# Nanobody design against an EthD domain-containing protein

The target, an EthD domain-containing protein: MIVVSVMYGPDARFDEDYYLATHMPLVRERWHGLLSDARVLKGLPAPDGAKPAYQIMAELTFPSPAELQQAMGGPHAAEIMADIANFTDARPVMQVSSLID

The starting nanobody: QVQLQESGGGLVQAGGSLRLSCAASGQTFSLTQMGWFRQAPGKEREFVALIRLSSGSTYYADSVQGRFTISRDNAETTVYLQMNSLKPEDTAVYYCAAFRFEIGEYLYAEVYWGQGTQVTVSS

Backbone model:
């Protein structure tokens, strides 16, 4: 399985209500049949109050590299990417990982 | 680095037409898609139309299907939005967007935005 991590730094505006009510449902709908899972994680402050490295992280799971390529090469990737402006002005950090456990 | 310059916005009566242009400059050779988005006052920016630069394939929001046409200049990285049968609900700031998606061992995804052009449709 391939996991795409989409991570948003701690200092930018982030509209969690829009993200959870509109953006993530859009992602799940447009990539229905390509995604095997989609999870959202909220970063917690350190015990000393320091901000987390990322305030929000999404983990988008694809069965194989083929589904990832279909998602990113298909008609919906641009719509999903452009919707980021509706909930944050942060540029997300993205990482592609293989599931090893 | 990509810069986008929109033009062609303005005031038009309902039922009228406008044509928007967006010229891309800078590192444009690897752009994969260009498109138009719009934002009405008090609303979120929404998808309008998209064109894939390699194939010319087009994609539209349901609300503009059949009324709007996106096209491009084959020789340059310029896209157009022909807006026909305009309605007051089409009133918005229209933004050009350009996308670079590089799919290999690593995902690279970038979006570039223009400054927007105002379209106002009066009844």

The target's site is mostly helical, running from L68, Q69 and M72 through a loop at G74 and P75 to A78, M81, A82 and N86. Its strand residues V4, M94 and V96 extend this largely nonpolar surface, with R91 in a nearby loop. The nanobody meets it with CDR2, CDR3 and part of the framework.

Structures and outcomes here are all computed, with each swap's effect inferred from a modelled interface and never measured. Numbering is sequential along each chain, without an antibody scheme. Swaps are always in the binder, and each candidate is compared with the parent sequence, the best design so far.

## F99S/L107N/E110L

If the parent sequence acquires F99S/L107N/E110L, which way does binding move?

Prediction: Sharply downward, most likely.

In the binder's CDR3, F99 rests against target A78 and A82, L107 meets target M72 and M94, and E110 forms a salt bridge with target R91. The candidate cannot be placed reliably. Polar serine and asparagine plausibly suit these greasy patches poorly, though no swap is isolated.

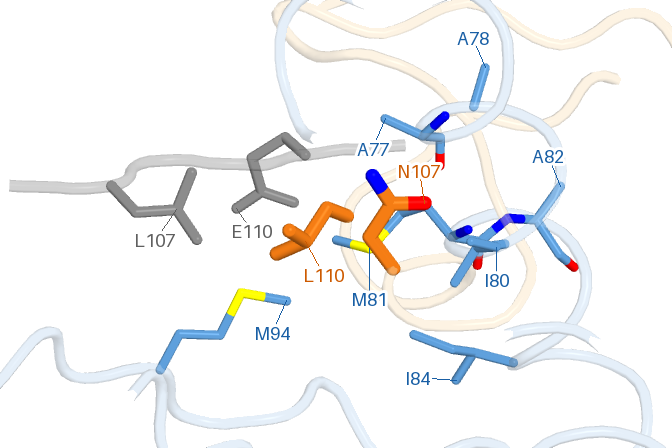
L107N/E110L laid onto the parent's pose, with old side chains gray, new ones orange, and target residues including M81 and M94 blue. Here and below, any dashes link polar atoms that lie close in one sampled model; some don't hold up in repeat predictions, and the text doesn't count them.

## I103Y/A109F

Should I prioritize I103Y/A109F when choosing binders to make?

Prediction: No particular reason; expected binding is about the same, and the parent stays.

In CDR3, Y103 keeps isoleucine's contact with target Q69 and trades M72 for L68. Binder F109 covers target M81 and M94, as alanine does, and adds a backbone hydrogen bond to target R91, while binder V111 loses target M81. There seems to be room for both rings, without net benefit.

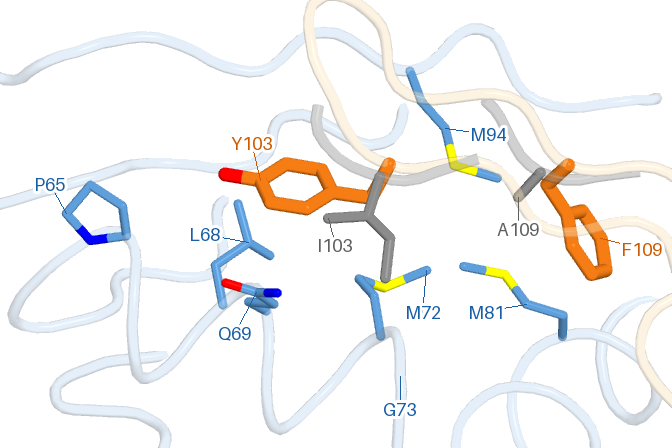
I103Y/A109F with target L68, Q69, M72, M81 and M94.

## Y59A/A109G

Does Y59A/A109G hold onto the target as well as its parent?

Prediction: No, it is expected to hold less well.

The parent's Y59, in CDR2, lies against target P75, and its A109 against target M81 and M94. Both swaps remove packing surface, and glycine may also loosen CDR3. With no dependable pose, either could be responsible.

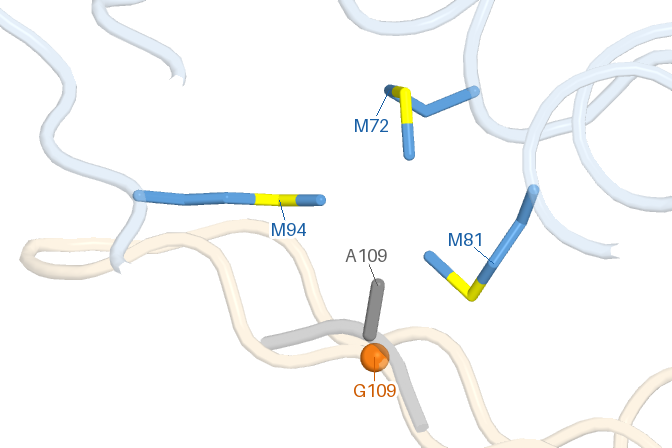
A109G beside target M72, M81 and M94.

## I103L

Is I103L a stronger or a weaker candidate?

Prediction: Neither; it seems equivalent and is not carried forward.

Leucine shifts this CDR3 position from target Q69 and M72 to L68 and Q69. The two side chains are equal in size and differ in branching, so one nonpolar contact probably just replaces another.

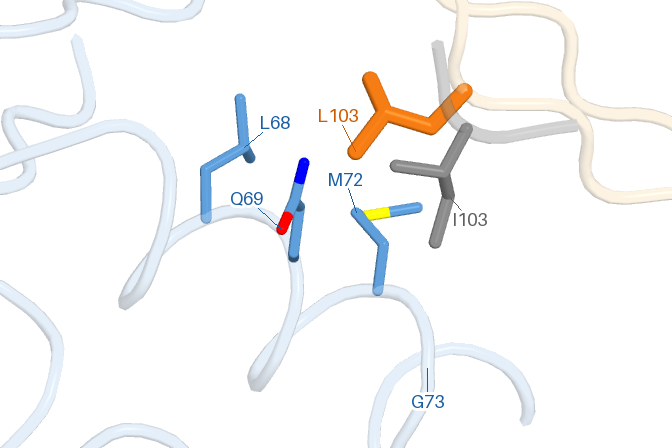
I103L near target L68, Q69 and M72.

## Q33E

Suppose the parent takes on Q33E: where does binding go?

Prediction: Upward, most likely, and this becomes the parent sequence.

Binder Q33, in CDR1, only grazes target G74 and A78, and E33 has no consistent contact. Glutamate adds negative charge with little change in shape, but the contacts do not explain the gain.

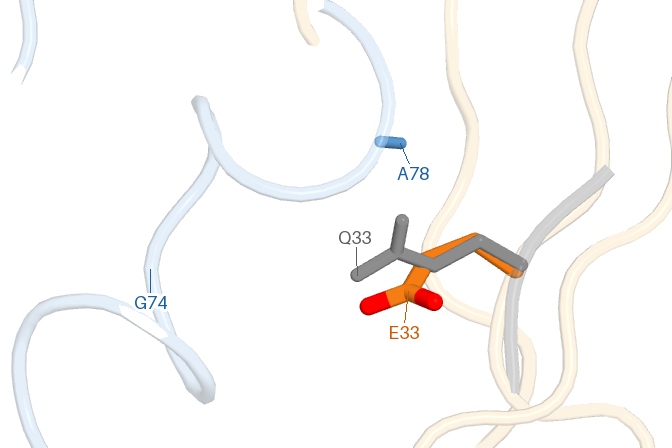
Q33E with target G74 and A78.

## F101I/E110F

Does F101I/E110F deserve priority?

Prediction: Yes; modelled binding rises, and both swaps join the parent.

In CDR3, I101 meets the same target residues as phenylalanine: M72, A77, A78 and M81. Binder F110 gives up the salt bridge and merely brushes target M81 and R91, while binder I103 gains target L68. The smaller isoleucine may fit this nonpolar patch better, but neither swap can be credited alone. The salt bridge appears dispensable here.

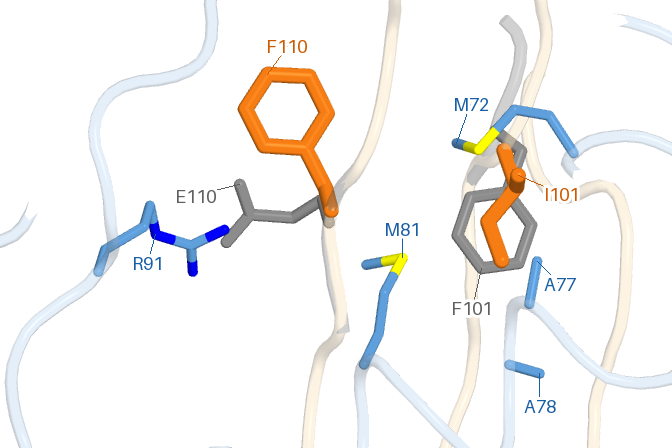
F101I/E110F among target M72, A77, A78, M81 and R91.

## L107P

With L107P, is the nanobody's hold as good as before?

Prediction: No, its computed hold is far weaker.

In this parent, L107 sits against the target's strand residues M94 and V96. The proline candidate finds no convincing placement. Proline has less reach and restricts the backbone, so it may both remove packing and distort CDR3.

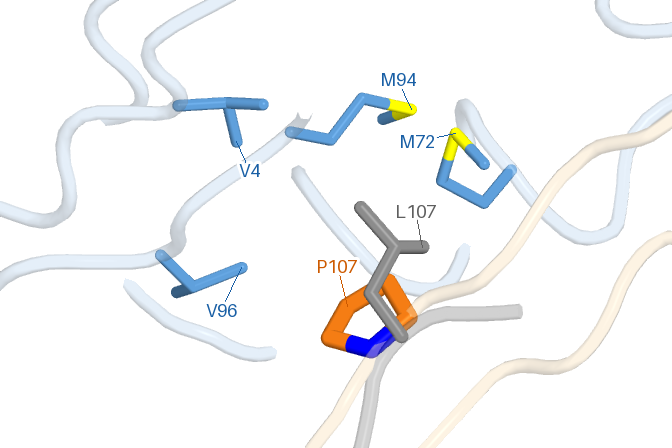
L107P facing target V4, M72, M94 and V96.

## S30R/I103L/F110E

Does S30R/I103L/F110E make a stronger or a weaker binder?

Prediction: Stronger, it seems, and all three swaps carry forward.

Neither serine nor arginine at CDR1 position 30 keeps in touch with the target. Binder L103 retains target L68 and Q69 but leaves M72. The restored E110 skims target M81 without recovering its salt bridge. These contacts offer no clear explanation, and I103L alone is neutral in an earlier parent.

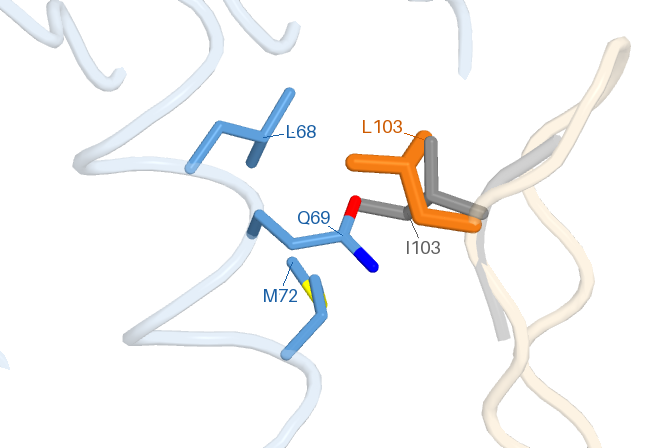
I103L alongside target L68, Q69 and M72.

## E33Q/A109P/V111I

If the parent acquires E33Q/A109P/V111I, how does binding respond?

Prediction: It most likely falls steeply.

Contacts change little: binder Q33 remains peripheral, P109 still meets target M81 and M94, and I111 leans on target M81, which valine hardly reaches. Undoing the helpful Q33E may contribute, and proline may strain CDR3, but both are inferences.

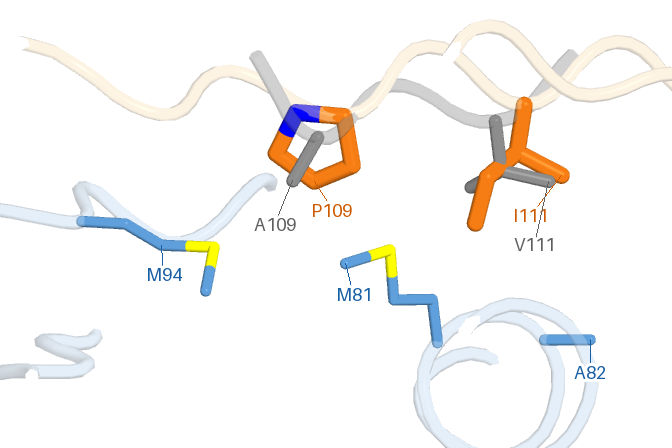
A109P/V111I with target M81, A82 and M94.

## L50Y

Should L50Y go high on my list to make?

Prediction: No; expected binding drops greatly.

In CDR2, L50 touches target A78. Tyrosine keeps that contact, adds target P75, and hydrogen-bonds to the backbone of target P75 and H76. Meanwhile, binder I101 loses target M81. The bulkier ring may disturb central packing that is worth more than the new bonds.

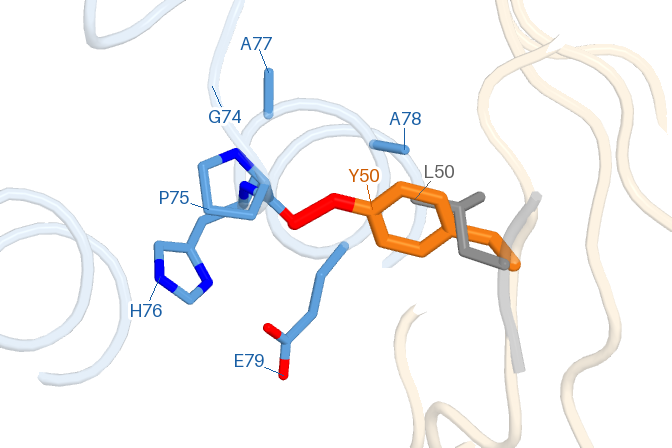
L50Y beside target P75, H76 and A78.

## I101R/L107H

Does I101R/L107H grip the target as well as the parent does?

Prediction: No, its modelled grip is much poorer.

Binder R101 hydrogen-bonds to the backbone of target M72, but of isoleucine's packing partners it keeps only M81. Binder H107 loses leucine's contacts with target M72, M94 and V96. The pose shifts, separating binder L103 from target L68 and binder A109 from target M94, although binder E110 regains its salt bridge to target R91. Charged and polar groups probably suit this hydrophobic surface badly.

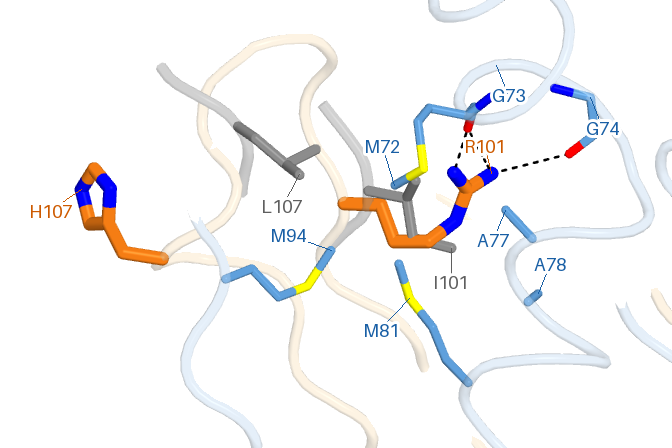
I101R/L107H among target M72, A78, M81 and M94.

## A109G/V111K

Is A109G/V111K a stronger or a weaker candidate?

Prediction: Far weaker, it seems.

Glycine removes the methyl group facing target M81 and M94, while lysine puts a positive charge where valine lightly touches target M81 and R91. Lost packing and repulsion from that arginine are both plausible, but there is no trustworthy pose to check.

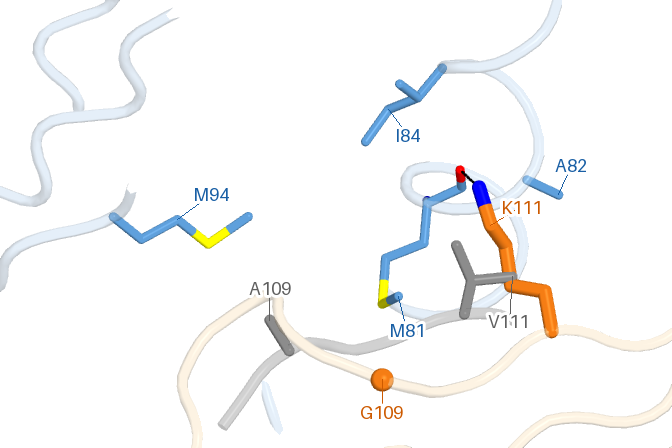
A109G/V111K near target M81, A82, I84 and M94.

## R52S/F99L/L103R

Which direction does binding take with R52S/F99L/L103R?

Prediction: Downward, most likely by a lot.

The parent's R52, in CDR2, hydrogen-bonds to the backbone of target G73 and G74. Its F99 covers target A78 and A82, and its L103 meets target L68 and Q69. The candidate's placement is uncertain. Serine probably cannot span arginine's distance, while the other swaps shrink one nonpolar side chain and replace another with a charge.

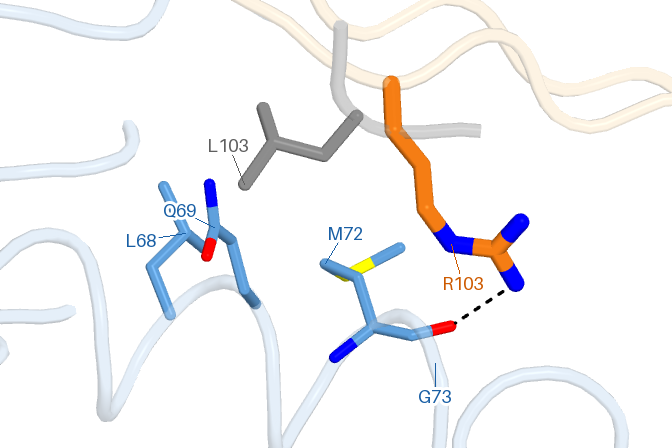
L103R with target L68, Q69 and M72.

## V111N

Is V111N worth prioritizing?

Prediction: No; computed binding falls.

At this CDR3 position, valine only brushes target M81 and R91, whereas asparagine settles against M81. Closer contact need not help: an amide beside methionine may give up water without finding a replacement hydrogen bond.

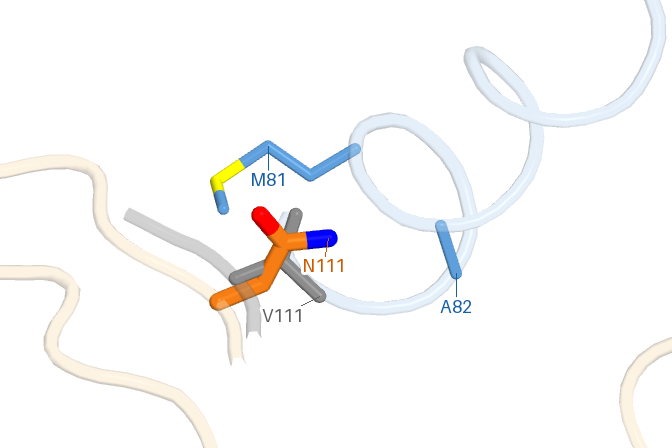
V111N next to target M81 and A82.

## F99L/I101L/L107I

Does F99L/I101L/L107I preserve the parent's hold?

Prediction: No, it is expected to hold far less well.

Binder L99 keeps target A78 but loses A82. Binder L101 and I107 both lose target M72, although I107 picks up target V4. All three CDR3 positions remain hydrophobic, which suggests that shape matters as well, without showing which swap costs most.

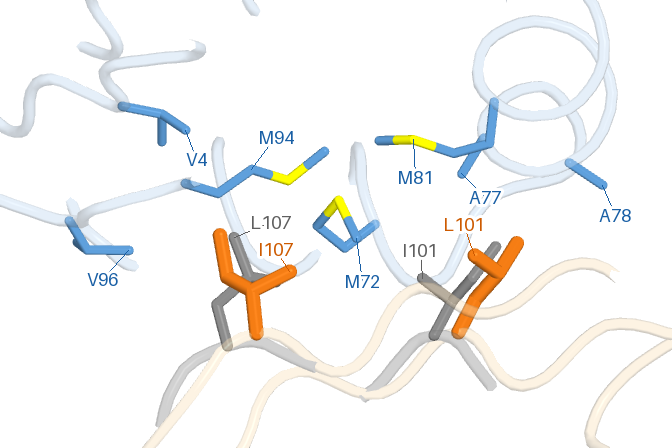
I101L/L107I among target V4, M72, M81, M94 and V96.

## F99W/A109E

Would F99W/A109E bind more strongly or more weakly?

Prediction: Much more weakly, it seems.

No reliable complex emerges. Tryptophan may crowd the spot where phenylalanine lies against target A78 and A82, and glutamate brings a charge to alanine's nonpolar seat on target M81 and M94. Either could account for the loss.

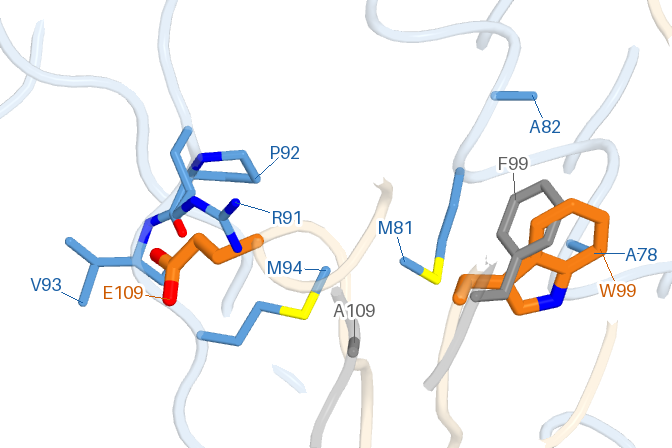
F99W/A109E laid onto the parent's pose, with target A78, M81, A82 and M94.

## E33G

If the parent picks up E33G, which way does binding shift?

Prediction: Downward, most likely.

Binder E33 now grazes target G74 and A78, and glycine makes no lasting contact. Elsewhere, binder L103 gains target M72 and binder E110 pairs with target R91, so the contacts leave the decline unexplained. Glutamate outperforms both glutamine and glycine here, perhaps through its charge.

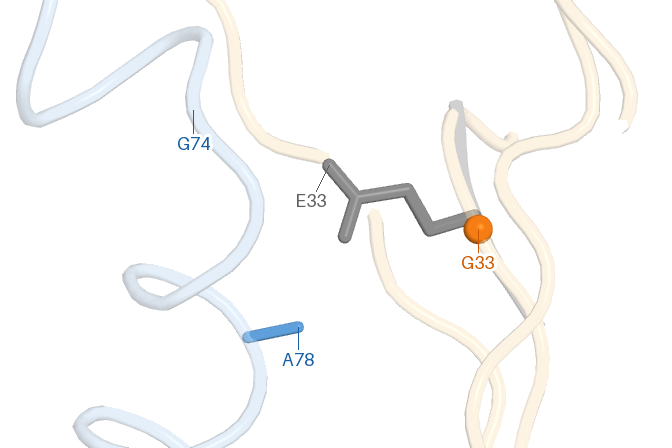
E33G beside target G74 and A78.

## R52Q/F99W

Should I favor R52Q/F99W when choosing what to make?

Prediction: No; modelled binding falls sharply.

Glutamine is shorter than arginine and uncharged, so it may miss the backbone of target G73 and G74. Tryptophan again enlarges the ring facing target A78 and A82. The pose is unresolved, and since F99W never appears alone, its share is unknown.

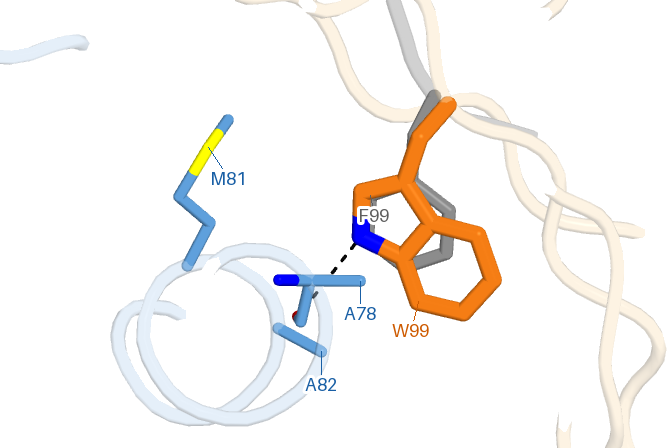
F99W with target A78, M81 and A82.

## L50Y/R52H

Does L50Y/R52H hold on as well as the parent sequence?

Prediction: No, its computed hold is far looser.

Binder Y50 again keeps target A78, adds P75 and bonds to the backbone of P75 and H76. Binder H52 scarcely reaches target G73, losing arginine's hydrogen bonds. L50Y is very costly alone, so histidine evidently fails to rescue it, though its own cost is unclear.

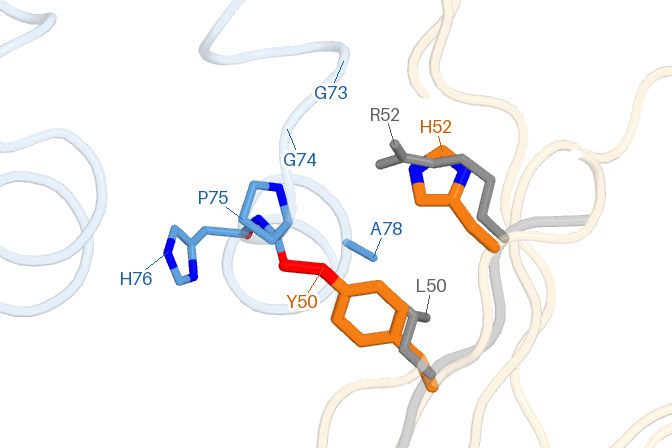
L50Y/R52H along target G73, G74, P75, H76 and A78.

## The resulting design

The best sequence overall: QVQLQESGGGLVQAGGSLRLSCAASGQTFRLTEMGWFRQAPGKEREFVALIRLSSGSTYYADSVQGRFTISRDNAETTVYLQMNSLKPEDTAVYYCAAFRIELGEYLYAEVYWGQGTQVTVSS

It carries S30R/Q33E/F101I/I103L, with position 110 back at glutamate. It is predicted to bind far better than the starting nanobody, with moderate confidence in the modelled interface.

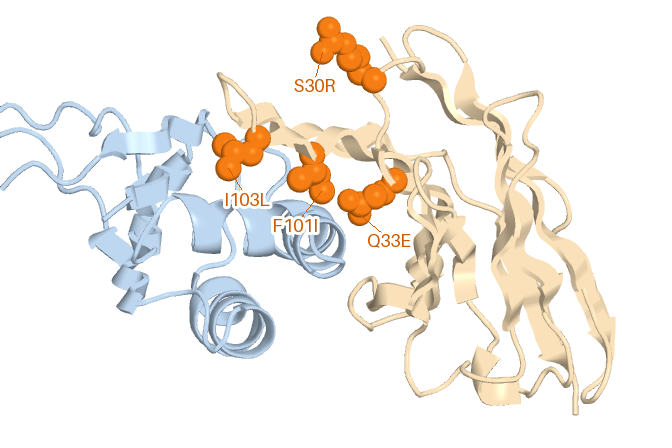
The final complex, with the target pale blue, the binder pale orange, and the S30R/Q33E/F101I/I103L side chains as orange spheres.

## What this target wants from a binder

The predictions favor a closely fitted, nonpolar CDR3. Binder F99 covers target A78 and A82; I101 meets target M72, A77, A78 and M81; L107 reaches target M72, M94 and V96; and A109 sits on target M81 and M94. Binder position 103 is more forgiving, accepting isoleucine, leucine or, alongside A109F, tyrosine.

In CDR2, the favored design keeps L50 on target A78, Y59 on target P75, and the long hydrogen-bond donor R52 at the backbone of target G73 and G74. Framework residues F37, E44, R45, F47 and W113 also make contact but are never varied. At the binder's edge, the predictions prefer glutamate at 33 and valine over asparagine at 111, while a salt bridge to target R91 looks optional.

Single swaps argue most strongly against tyrosine at binder position 50 and proline at 107. Combined swaps caution, less specifically, against resizing F99, shortening R52, placing glycine or proline at 109, and putting polar or charged side chains into CDR3's hydrophobic contacts.